# Fitting a nanobody to an MmcQ/YjbR family protein

The target was an MmcQ/YjbR family DNA-binding protein from Alphaproteobacteria.

Target sequence: MIRATVNAICKSMPSAELTDPWGGGHDTWKIGGKMFASIGSMGGGVAVKCATVQDALHLEDMFGWPRAPYFHRSWVFVPLDTDEAELRHRIEISLAIIRASLTAKLRGTLESNPPQ

Starting nanobody: QVQLVESGGGLVQPGGSLRLSCAASGFPPGEFAEYLMGWFRQAPGQGLEAVAAIGGDGITTYYADSVKGRFTISRDNSKNTLYLQMNSLRAEDTAVYYCAALESFFPDEEKYVEYWGQGTLVTVSS

Computed backbone of the complex, before any changes:
């Protein structure tokens, strides 16, 4: 299954955790509480983060991959019919970016509550 | 550094209206438009509730069921400003309202907020 292939890739990543934030139909993969990959209920692709907005725009231009509509502009929607090696590559890039952001957010910035 | 500053809160009677604004500063040129923006609220003794969100294009929106048809979110990317028009206010809308810049948005889950505002109090009372 194409969806199962993406989930197998994500599961293989160190410390990756699967969640379903909408109560069914979503596979949202996190590291340290932050999302690095998400498959929506429609199952047509996986949302992943790029290093920059310019990288995301380049991928959209080169491959016709759409933007991820409920995400920052640095996220793209990679179709699940994309070559498995490319899917793995894009997920690994996203994981690396999100992992790096965890150290900048360690002092309680992962909490959802506003500062007091 | 990025700062979000809310304004427009206050005391209003049931059925009244308020317009909240959120002025963003510290974003590099053009970067405000890259973020989803949202309004969250917290009533006394309650957890945070996502009220509304709007994509950088100004078109993709979300509203909590409790506010649909009464609240309108909008943004002006040329002024780095987010708005919430609140009509037909009810006592249950009493809360501190927070502006937020989001990495992503999922209703009913732990929010992926990158920047928070300090909050503005809205009190709906007779």
């Amino acid at each position: 299954m194409i969806r199962a292939t993406v989930n197998a890739i994500c599961k293989s990543m160190p410390s990756a955790e699967l969640t379903d934030p909408w109560g069914g139909g979503h596979d949202t993969w996190k590291i340290g509480g932050k999302m690095f990959a998400s498959i929506g209920s429609m199952g047509g692709g996986v949302a992943v983060k790029c290093a920059t907005v310019q990288d995301a725009l380049h991928l959209e231009d080169m491959f016709g991959w759409p933007r991820a509509p409920y995400f920052h502009r640095s996220w793209v929607f990679v179709p699940l019919d994309t070559d498995e090696a490319e899917l793995r590559h894009r997920i690994e890039i996203s994981l690396a970016i999100i992992r790096a952001s965890l150290t900048a957010k360690l002092r309680g910035t992962l909490e959802s509550n506003p500062p007091q | 550094q990025v700062q979000l500053v809310e304004s427009g809160g206050g005391l209003v009677q049931p059925g009244g209206s308020l317009r909240l604004s959120c002025a963003a500063s510290g974003f590099p040129p053009g970067e405000f438009a890259e973020y989803l923006m949202g309004w969250f609220r917290q009533a006394p003794g309650q957890g945070l509730e996502a009220v509304a969100a709007i994509g950088g294009d100004g078109i993709t929106t979300y509203y909590a069921d409790s506010v649909k048809g009464r609240f309108t979110i909008s943004r002006d990317n040329s002024k780095n400003t987010l708005y919430l028009q609140m009509n037909s206010l009810r006592a249950e809308d009493t809360a501190v309202y927070y502006c937020a810049a989001l990495e992503s948005f999922f209703p009913d889950e732990e929010k992926y907020v990158e920047y928070w505002g300090q909050g503005t109090l809205v009190t709906v009372s007779s």

None of these binders was made or assayed; every structure and outcome is a prediction.

## The loops around target Tyr70 to Arg73

The first variant of the binder was E34R+E114K (numbered sequentially along the chain). Glu34, in CDR1, lay against target Val53, His72 and Arg73 and shared a backbone hydrogen bond with that arginine, while Glu114, in CDR3, only grazed target Lys105. Taken together, the swaps were predicted to disfavor binding strongly, and no reliable pose emerged. Two new positive charges may have been repelled by their basic neighbors on the target.

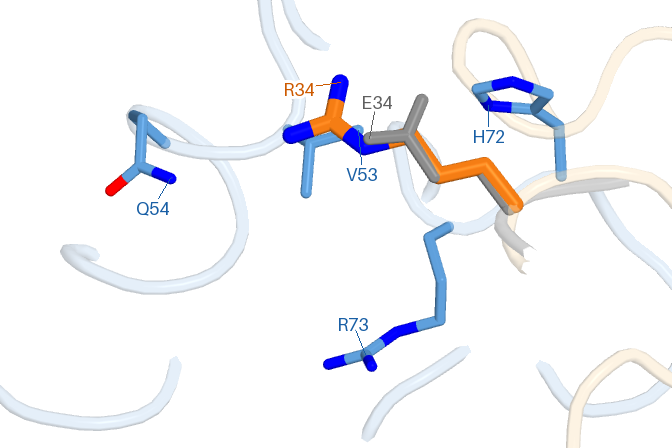
E34R, with the variant laid onto the earlier pose, showing the old side chain in gray, the new one in orange, and target Val53, Gln54, His72 and Arg73 in blue. Here and below, any dashes link polar atoms that lie close in one sampled model; the text follows the consensus of the predictions, so the two can differ.

L36F+E103Y changed CDR1's Leu36, which rested on target Tyr70 and Phe71, and CDR3's Glu103, which formed a salt bridge with target Lys49 and hydrogen bonds with Trp75 and the His72 backbone. Following these swaps, the modelled complex showed greatly impaired binding and had no dependable geometry. Losing the charge opposite the lysine was a plausible cause, as was crowding by either ring.

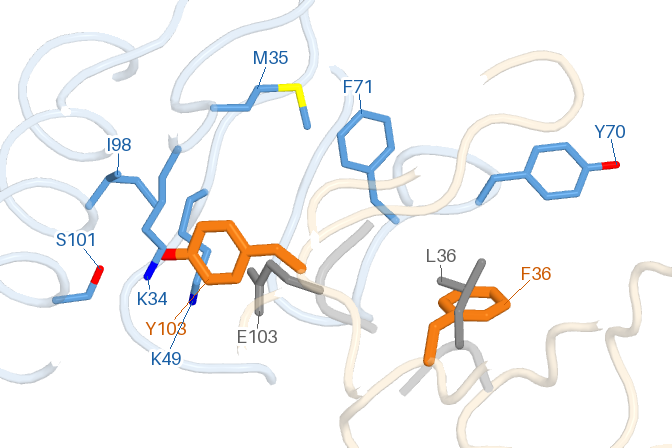
E103Y and L36F, with target residues including Lys49, Tyr70 and Phe71.

Y35L+T61W+F106V involved all three loops. Tyr35 touched target His72, Thr61 in CDR2 brushed target Tyr70, and Phe106 sat among target Pro21, Trp22, Met35 and Phe71. This combination weakened predicted affinity. The binder could not be placed with confidence, so contacts could not show which swap mattered.

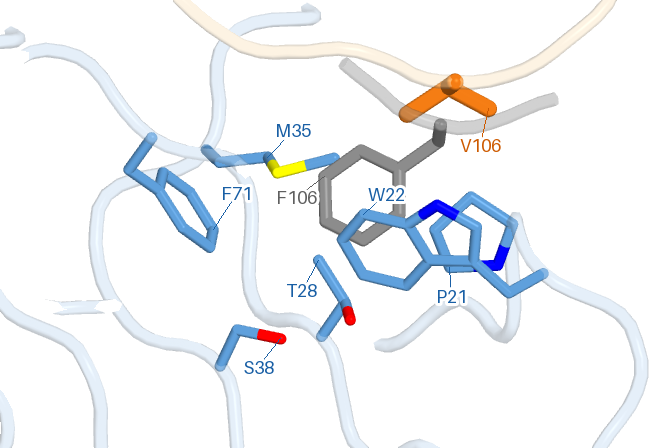
F106V, with target residues including Pro21, Trp22, Met35 and Phe71.

L36Y+F106W enlarged two binder side chains that both met target Phe71. As a pair, the swaps appeared to disfavor computed binding heavily. No trustworthy pose was found; perhaps the space around that phenylalanine could not take the extra bulk.

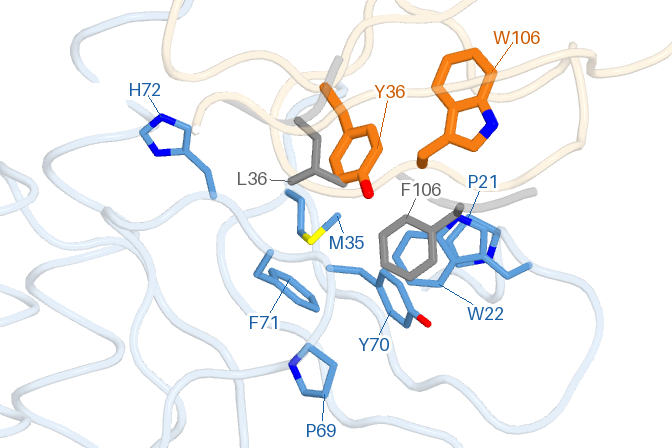
F106W and L36Y, with target residues including Trp22, Tyr70 and Phe71.

L36P replaced only the leucine lying on target Tyr70 and Phe71. Following L36P, the complex showed improved predicted binding, and this variant became the parent sequence, the base for further swaps. Pro36 kept both aromatic partners, while binder Thr60 gained contact with target Pro69 and binder Phe105 settled against target Tyr70. Proline is compact, restricts the backbone and sits well against aromatic rings, so it probably helped the neighboring loops seat.

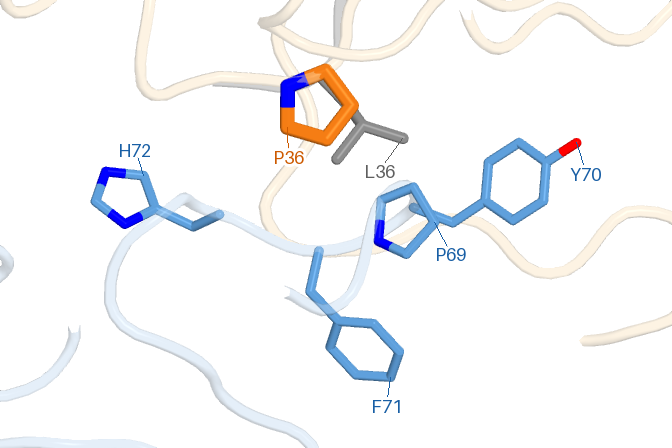
L36P beside target Pro69, Tyr70, Phe71 and His72.

P29S+P36L+L102M exchanged that proline for leucine again and altered Pro29 in CDR1 and Leu102 in CDR3, neither in steady contact with the target. The set sharply weakened predicted affinity. Leu36 still touched both target rings, positions 29 and 102 stayed unengaged, and binder Asp57 gained a salt bridge to target Arg67. However, binder Phe105 lost its packing against target Tyr70, and framework Leu48 and Tyr98 left target Pro114. Undoing the proline likely contributed, though the other swaps could have altered loop shape.

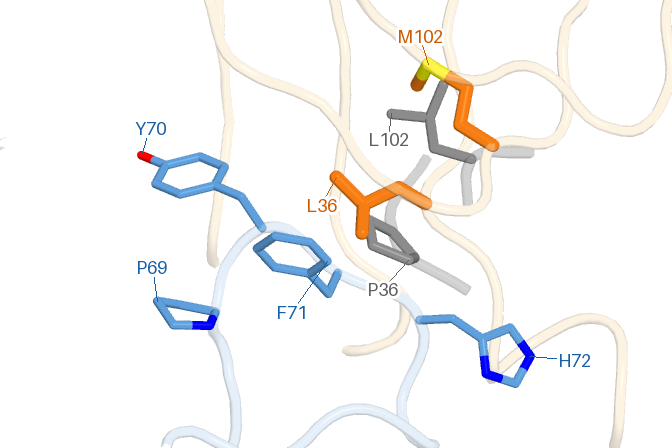
P36L and L102M, with target Pro69, Tyr70, Phe71 and His72.

## CDR3 near target Lys30, and CDR1 at His72

E109D shortened a CDR3 glutamate that had paired with target Lys30 in the starting design but had no steady partner in the parent sequence. Taken on its own, E109D appeared roughly neutral for predicted binding and was not kept. Asp109 formed a salt bridge with the lysine, while framework contacts with target Ser112 and Pro114 disappeared, possibly offsetting it.

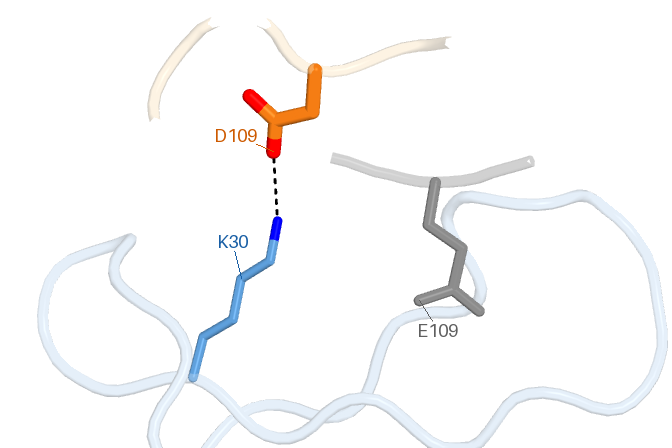
E109D and target Lys30, with the old binder laid onto the new pose.

Y35T+E110L removed the binder's ring against target His72 and a CDR3 glutamate that touched target Pro21 and paired with Lys30. Following these swaps, computed binding was severely impaired, with no reliable pose. Leucine cannot make a salt bridge and threonine offers little packing surface, so either loss could have mattered.

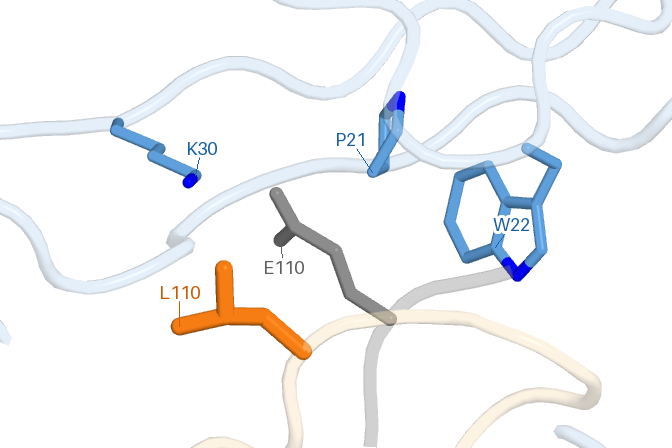
E110L near target Pro21, Trp22 and Lys30.

Y35W put a larger aromatic in place of the tyrosine on target His72. The swap left predicted affinity about as it was, and the parent sequence kept tyrosine. Trp35 still met the histidine, although some framework contacts with the target's C-terminal tail fell away. Either ring seemed to serve.

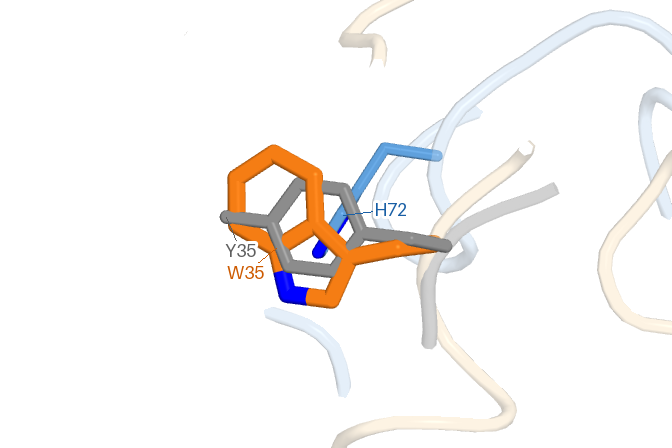
Y35W against target His72.

F106A+K111N+Y112E reworked CDR3. In the parent sequence, Phe106 touched target Phe71, Tyr112 touched target Met35, and Lys111 had no lasting contact. Taken as a set, the swaps were predicted to favor binding, and all three were carried forward. Ala106 now met target Pro21, Glu112 lay against target Lys34, and binder Tyr62, Phe105 and Pro107 all gained contact with target Trp22. Less bulk may have let the loops close around that tryptophan, and added negative charge may have suited the target's lysines, but no swap could be credited alone.

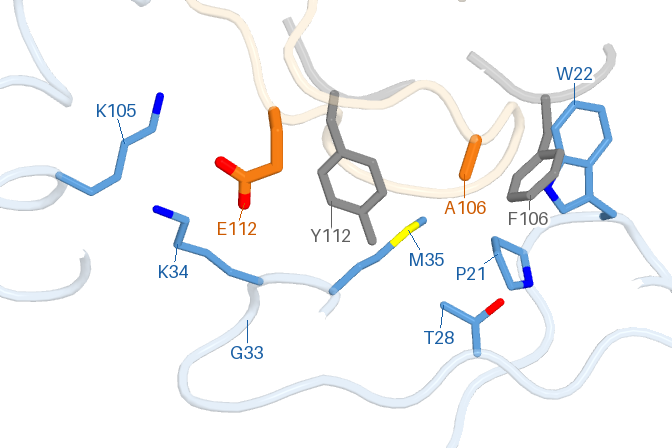
Y112E and F106A, with target residues including Pro21, Trp22, Lys34 and Met35.

## CDR2 and CDR3 around target Trp22

G55L+Y62M altered CDR2, where Gly55 skimmed target Pro69 and Tyr62 spanned target Trp22 and Tyr70. Following the swaps, the modelled complex showed much poorer binding. Leu55 reached target Tyr70, but Met62 found no steady partner, binder Pro36 and Thr60 both lost Tyr70, and Thr60 also lost target Pro69. The leucine may have displaced its neighbors while the methionine failed to replace the ring.

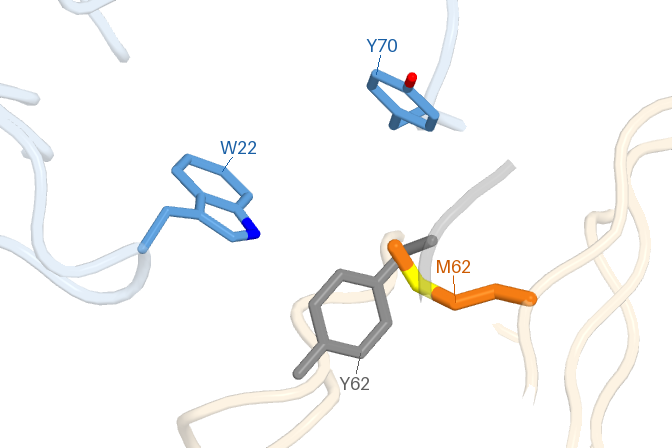
Y62M near target Trp22 and Tyr70.

D57L+D108K+E109K removed three binder acids. Asp57 in CDR2 grazed target Arg67, Asp108 in CDR3 held target Pro21 through packing and a backbone hydrogen bond, and Glu109 now engaged target Thr19, Pro21 and Lys30. The change greatly weakened expected affinity. Leu57 lay along the arginine and Lys109 on target Trp22, which Lys108 hardly reached. Binder Tyr62 and Phe105 lost that tryptophan, and binder Ala106 lost target Pro21. Repulsion from target Lys30 plausibly pushed CDR3 out of place.

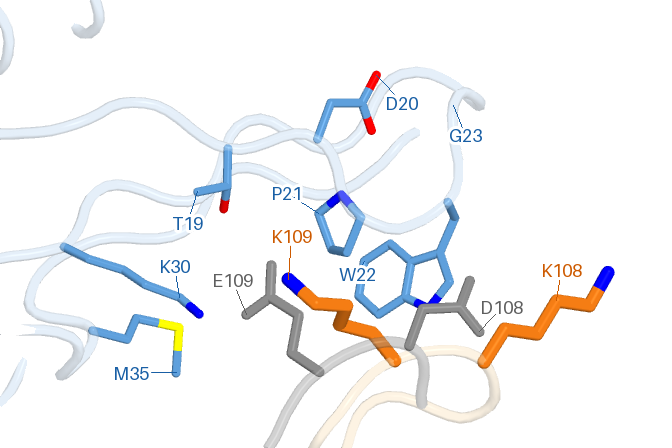
E109K and D108K, with target residues including Thr19, Pro21, Trp22 and Lys30.

Y35R+Y62L replaced the binder tyrosines facing target His72 and target Trp22 and Tyr70, respectively. Together, the swaps appeared to disfavor modelled binding strongly. Arg35 stayed on the histidine, but Leu62 made no lasting contact, and binder Glu34, Thr60 and Phe105 lost target His72, Pro69 and Trp22, respectively. As with methionine, this suggested that position 62 needed its ring, though it was never changed alone.

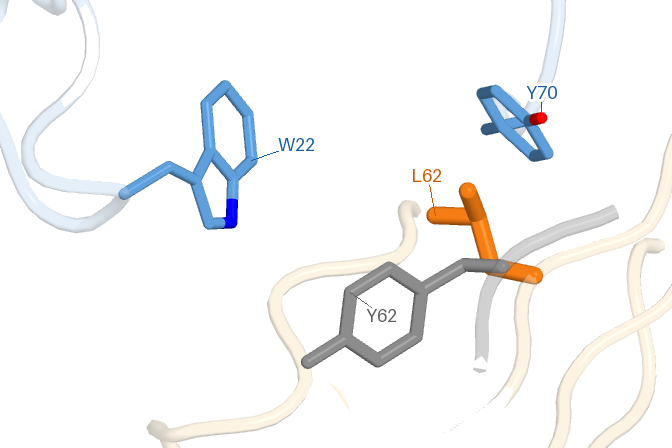
Y62L near target Trp22 and Tyr70.

## CDR1 and the acidic side chains

Y35N+P36N put asparagines at the two binder positions covering target Tyr70, Phe71 and His72. Following this pair, predicted binding fell steeply and no convincing pose remained. Small polar amides were probably a poor match for that aromatic stretch, and the proline's rigidity was gone too.

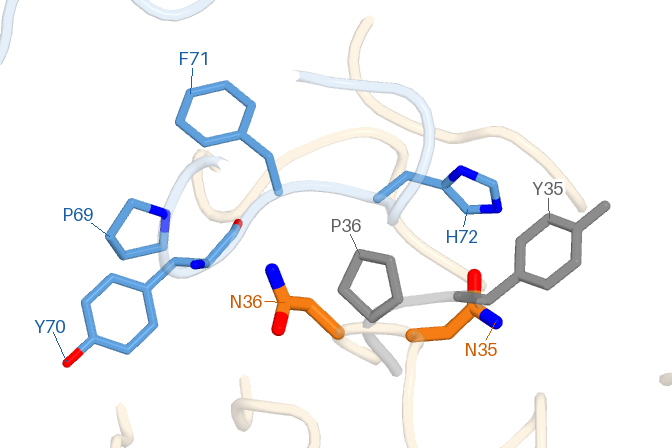
P36N and Y35N, with target Pro69, Tyr70, Phe71 and His72.

E34D+E103D+E109D shortened three binder acids: Glu34 beside target Val53, His72 and Arg73, and Glu103 and Glu109, paired with target Lys49 and Lys30. The trio left predicted affinity essentially unchanged and was not adopted. Both salt bridges survived. Asp34 lost target Val53 and Asp109 lost target Thr19, while Asp103 added packing against target Trp75 and binder Pro36 reached target His72. With the charges preserved, small gains and losses may have cancelled.

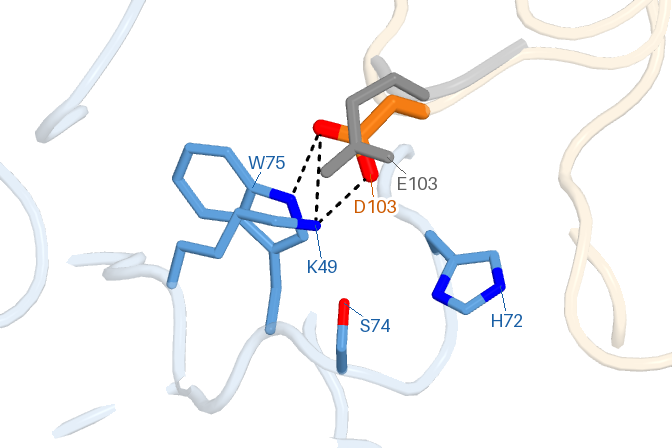
E103D among target Lys49, His72, Ser74 and Trp75.

E34D+E109S again shortened the glutamate beside target Val53, this time with serine replacing the one that engaged target Thr19, Pro21 and Lys30. Taken together, the swaps were predicted to favor binding and entered the parent sequence. Asp34 kept target His72 and Arg73 but not Val53, and Ser109 had no steady contact. Binder Asp108 took over the salt bridge to target Lys30, giving up its backbone bond to Pro21, and binder Glu103 added packing against target Lys49. One acid may have served Lys30 better than two adjacent ones, although neither swap was isolated.

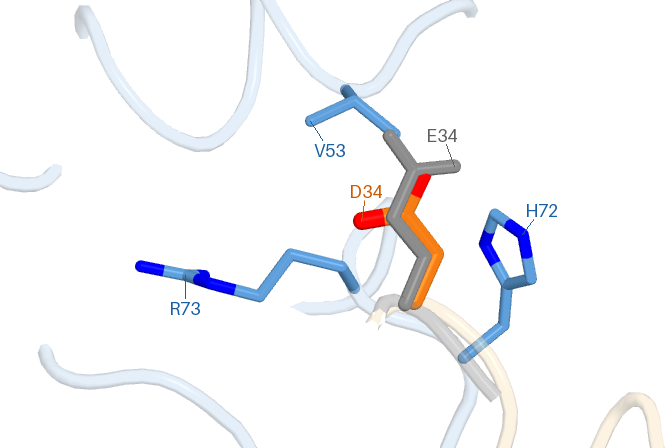
E34D beside target Val53, His72 and Arg73.

P36N+D57E+E103D changed the proline on target Tyr70 and Phe71, the aspartate just reaching target Arg67, and the glutamate paired with target Lys49. Following these swaps, the complex showed far weaker computed binding. Yet Asn36 kept both rings and hydrogen-bonded to the target Tyr70 backbone, Glu57 formed a salt bridge with the arginine, and Asp103 kept its partners. The contacts did not explain the drop. Since E103D had appeared in a neutral variant, lost proline rigidity was a reasonable suspect.

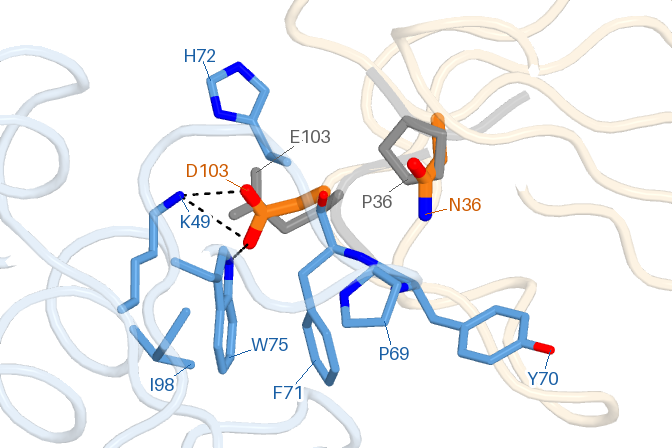
E103D and P36N, with target residues including Lys49, Tyr70, Phe71 and Trp75.

D34S+Y35L+T61V altered Asp34 on target His72 and Arg73, Tyr35 on the same histidine, and Thr61, whose backbone now hydrogen-bonded to target Tyr70. The combination markedly weakened predicted affinity. All three replacements kept those contacts, and binder Glu114 gained a salt bridge to target Lys34, so the contacts offered no explanation for so large a loss. The missing charge at 34 or ring at 35 may have mattered.

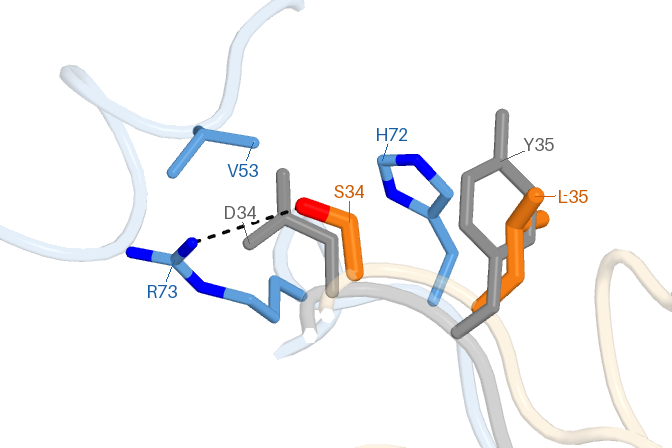
D34S and Y35L, with target Val53, His72 and Arg73.

## The whole interface

The best design carried E34D+L36P+F106A+E109S+K111N+Y112E. It was predicted to bind far better than the starting nanobody, with a confidently modelled interface.

Final sequence: QVQLVESGGGLVQPGGSLRLSCAASGFPPGEFADYPMGWFRQAPGQGLEAVAAIGGDGITTYYADSVKGRFTISRDNSKNTLYLQMNSLRAEDTAVYYCAALESFAPDSENEVEYWGQGTLVTVSS

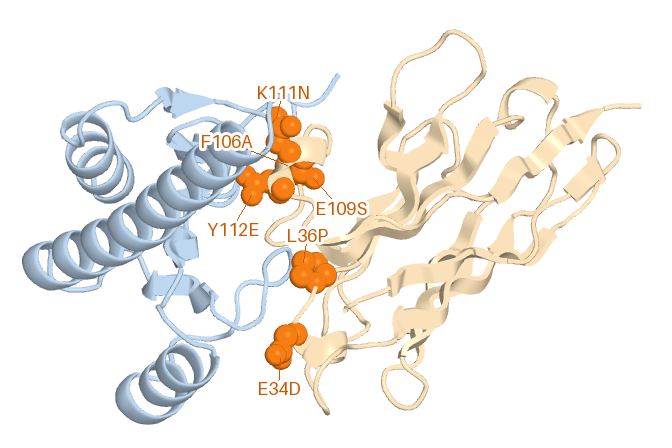
The final complex, with the target in pale blue, the binder in pale orange, and side chains that differ from the start as orange spheres.

The predictions favored a binder that gripped the target's Tyr70 to Arg73 loop. CDR1 did best with an acid at 34, an aromatic ring at 35 and proline at 36, the only swap shown to help on its own. Binder residues 34, 103 and 105 made backbone hydrogen bonds with that loop, supported by Thr60, Thr61 and Ser104, and an acid at 103 held target Lys49 and Trp75.

Around target Pro21 and Trp22, the favored arrangement combined binder rings at 62 and 105 with a small Ala106 and Pro107. It also kept a CDR3 acid opposite target Lys30, finally Asp108, and binder Glu112 beside target Lys34 and Met35.

Mostly on the evidence of combined swaps, the predictions argued against positive charges at binder positions 34, 108 and 109, large aromatics or asparagine at 36, non-aromatic residues at 35 or 62, and loss of the acid at 103. An extra salt bridge was no guarantee of better predicted binding, since several much poorer variants gained one.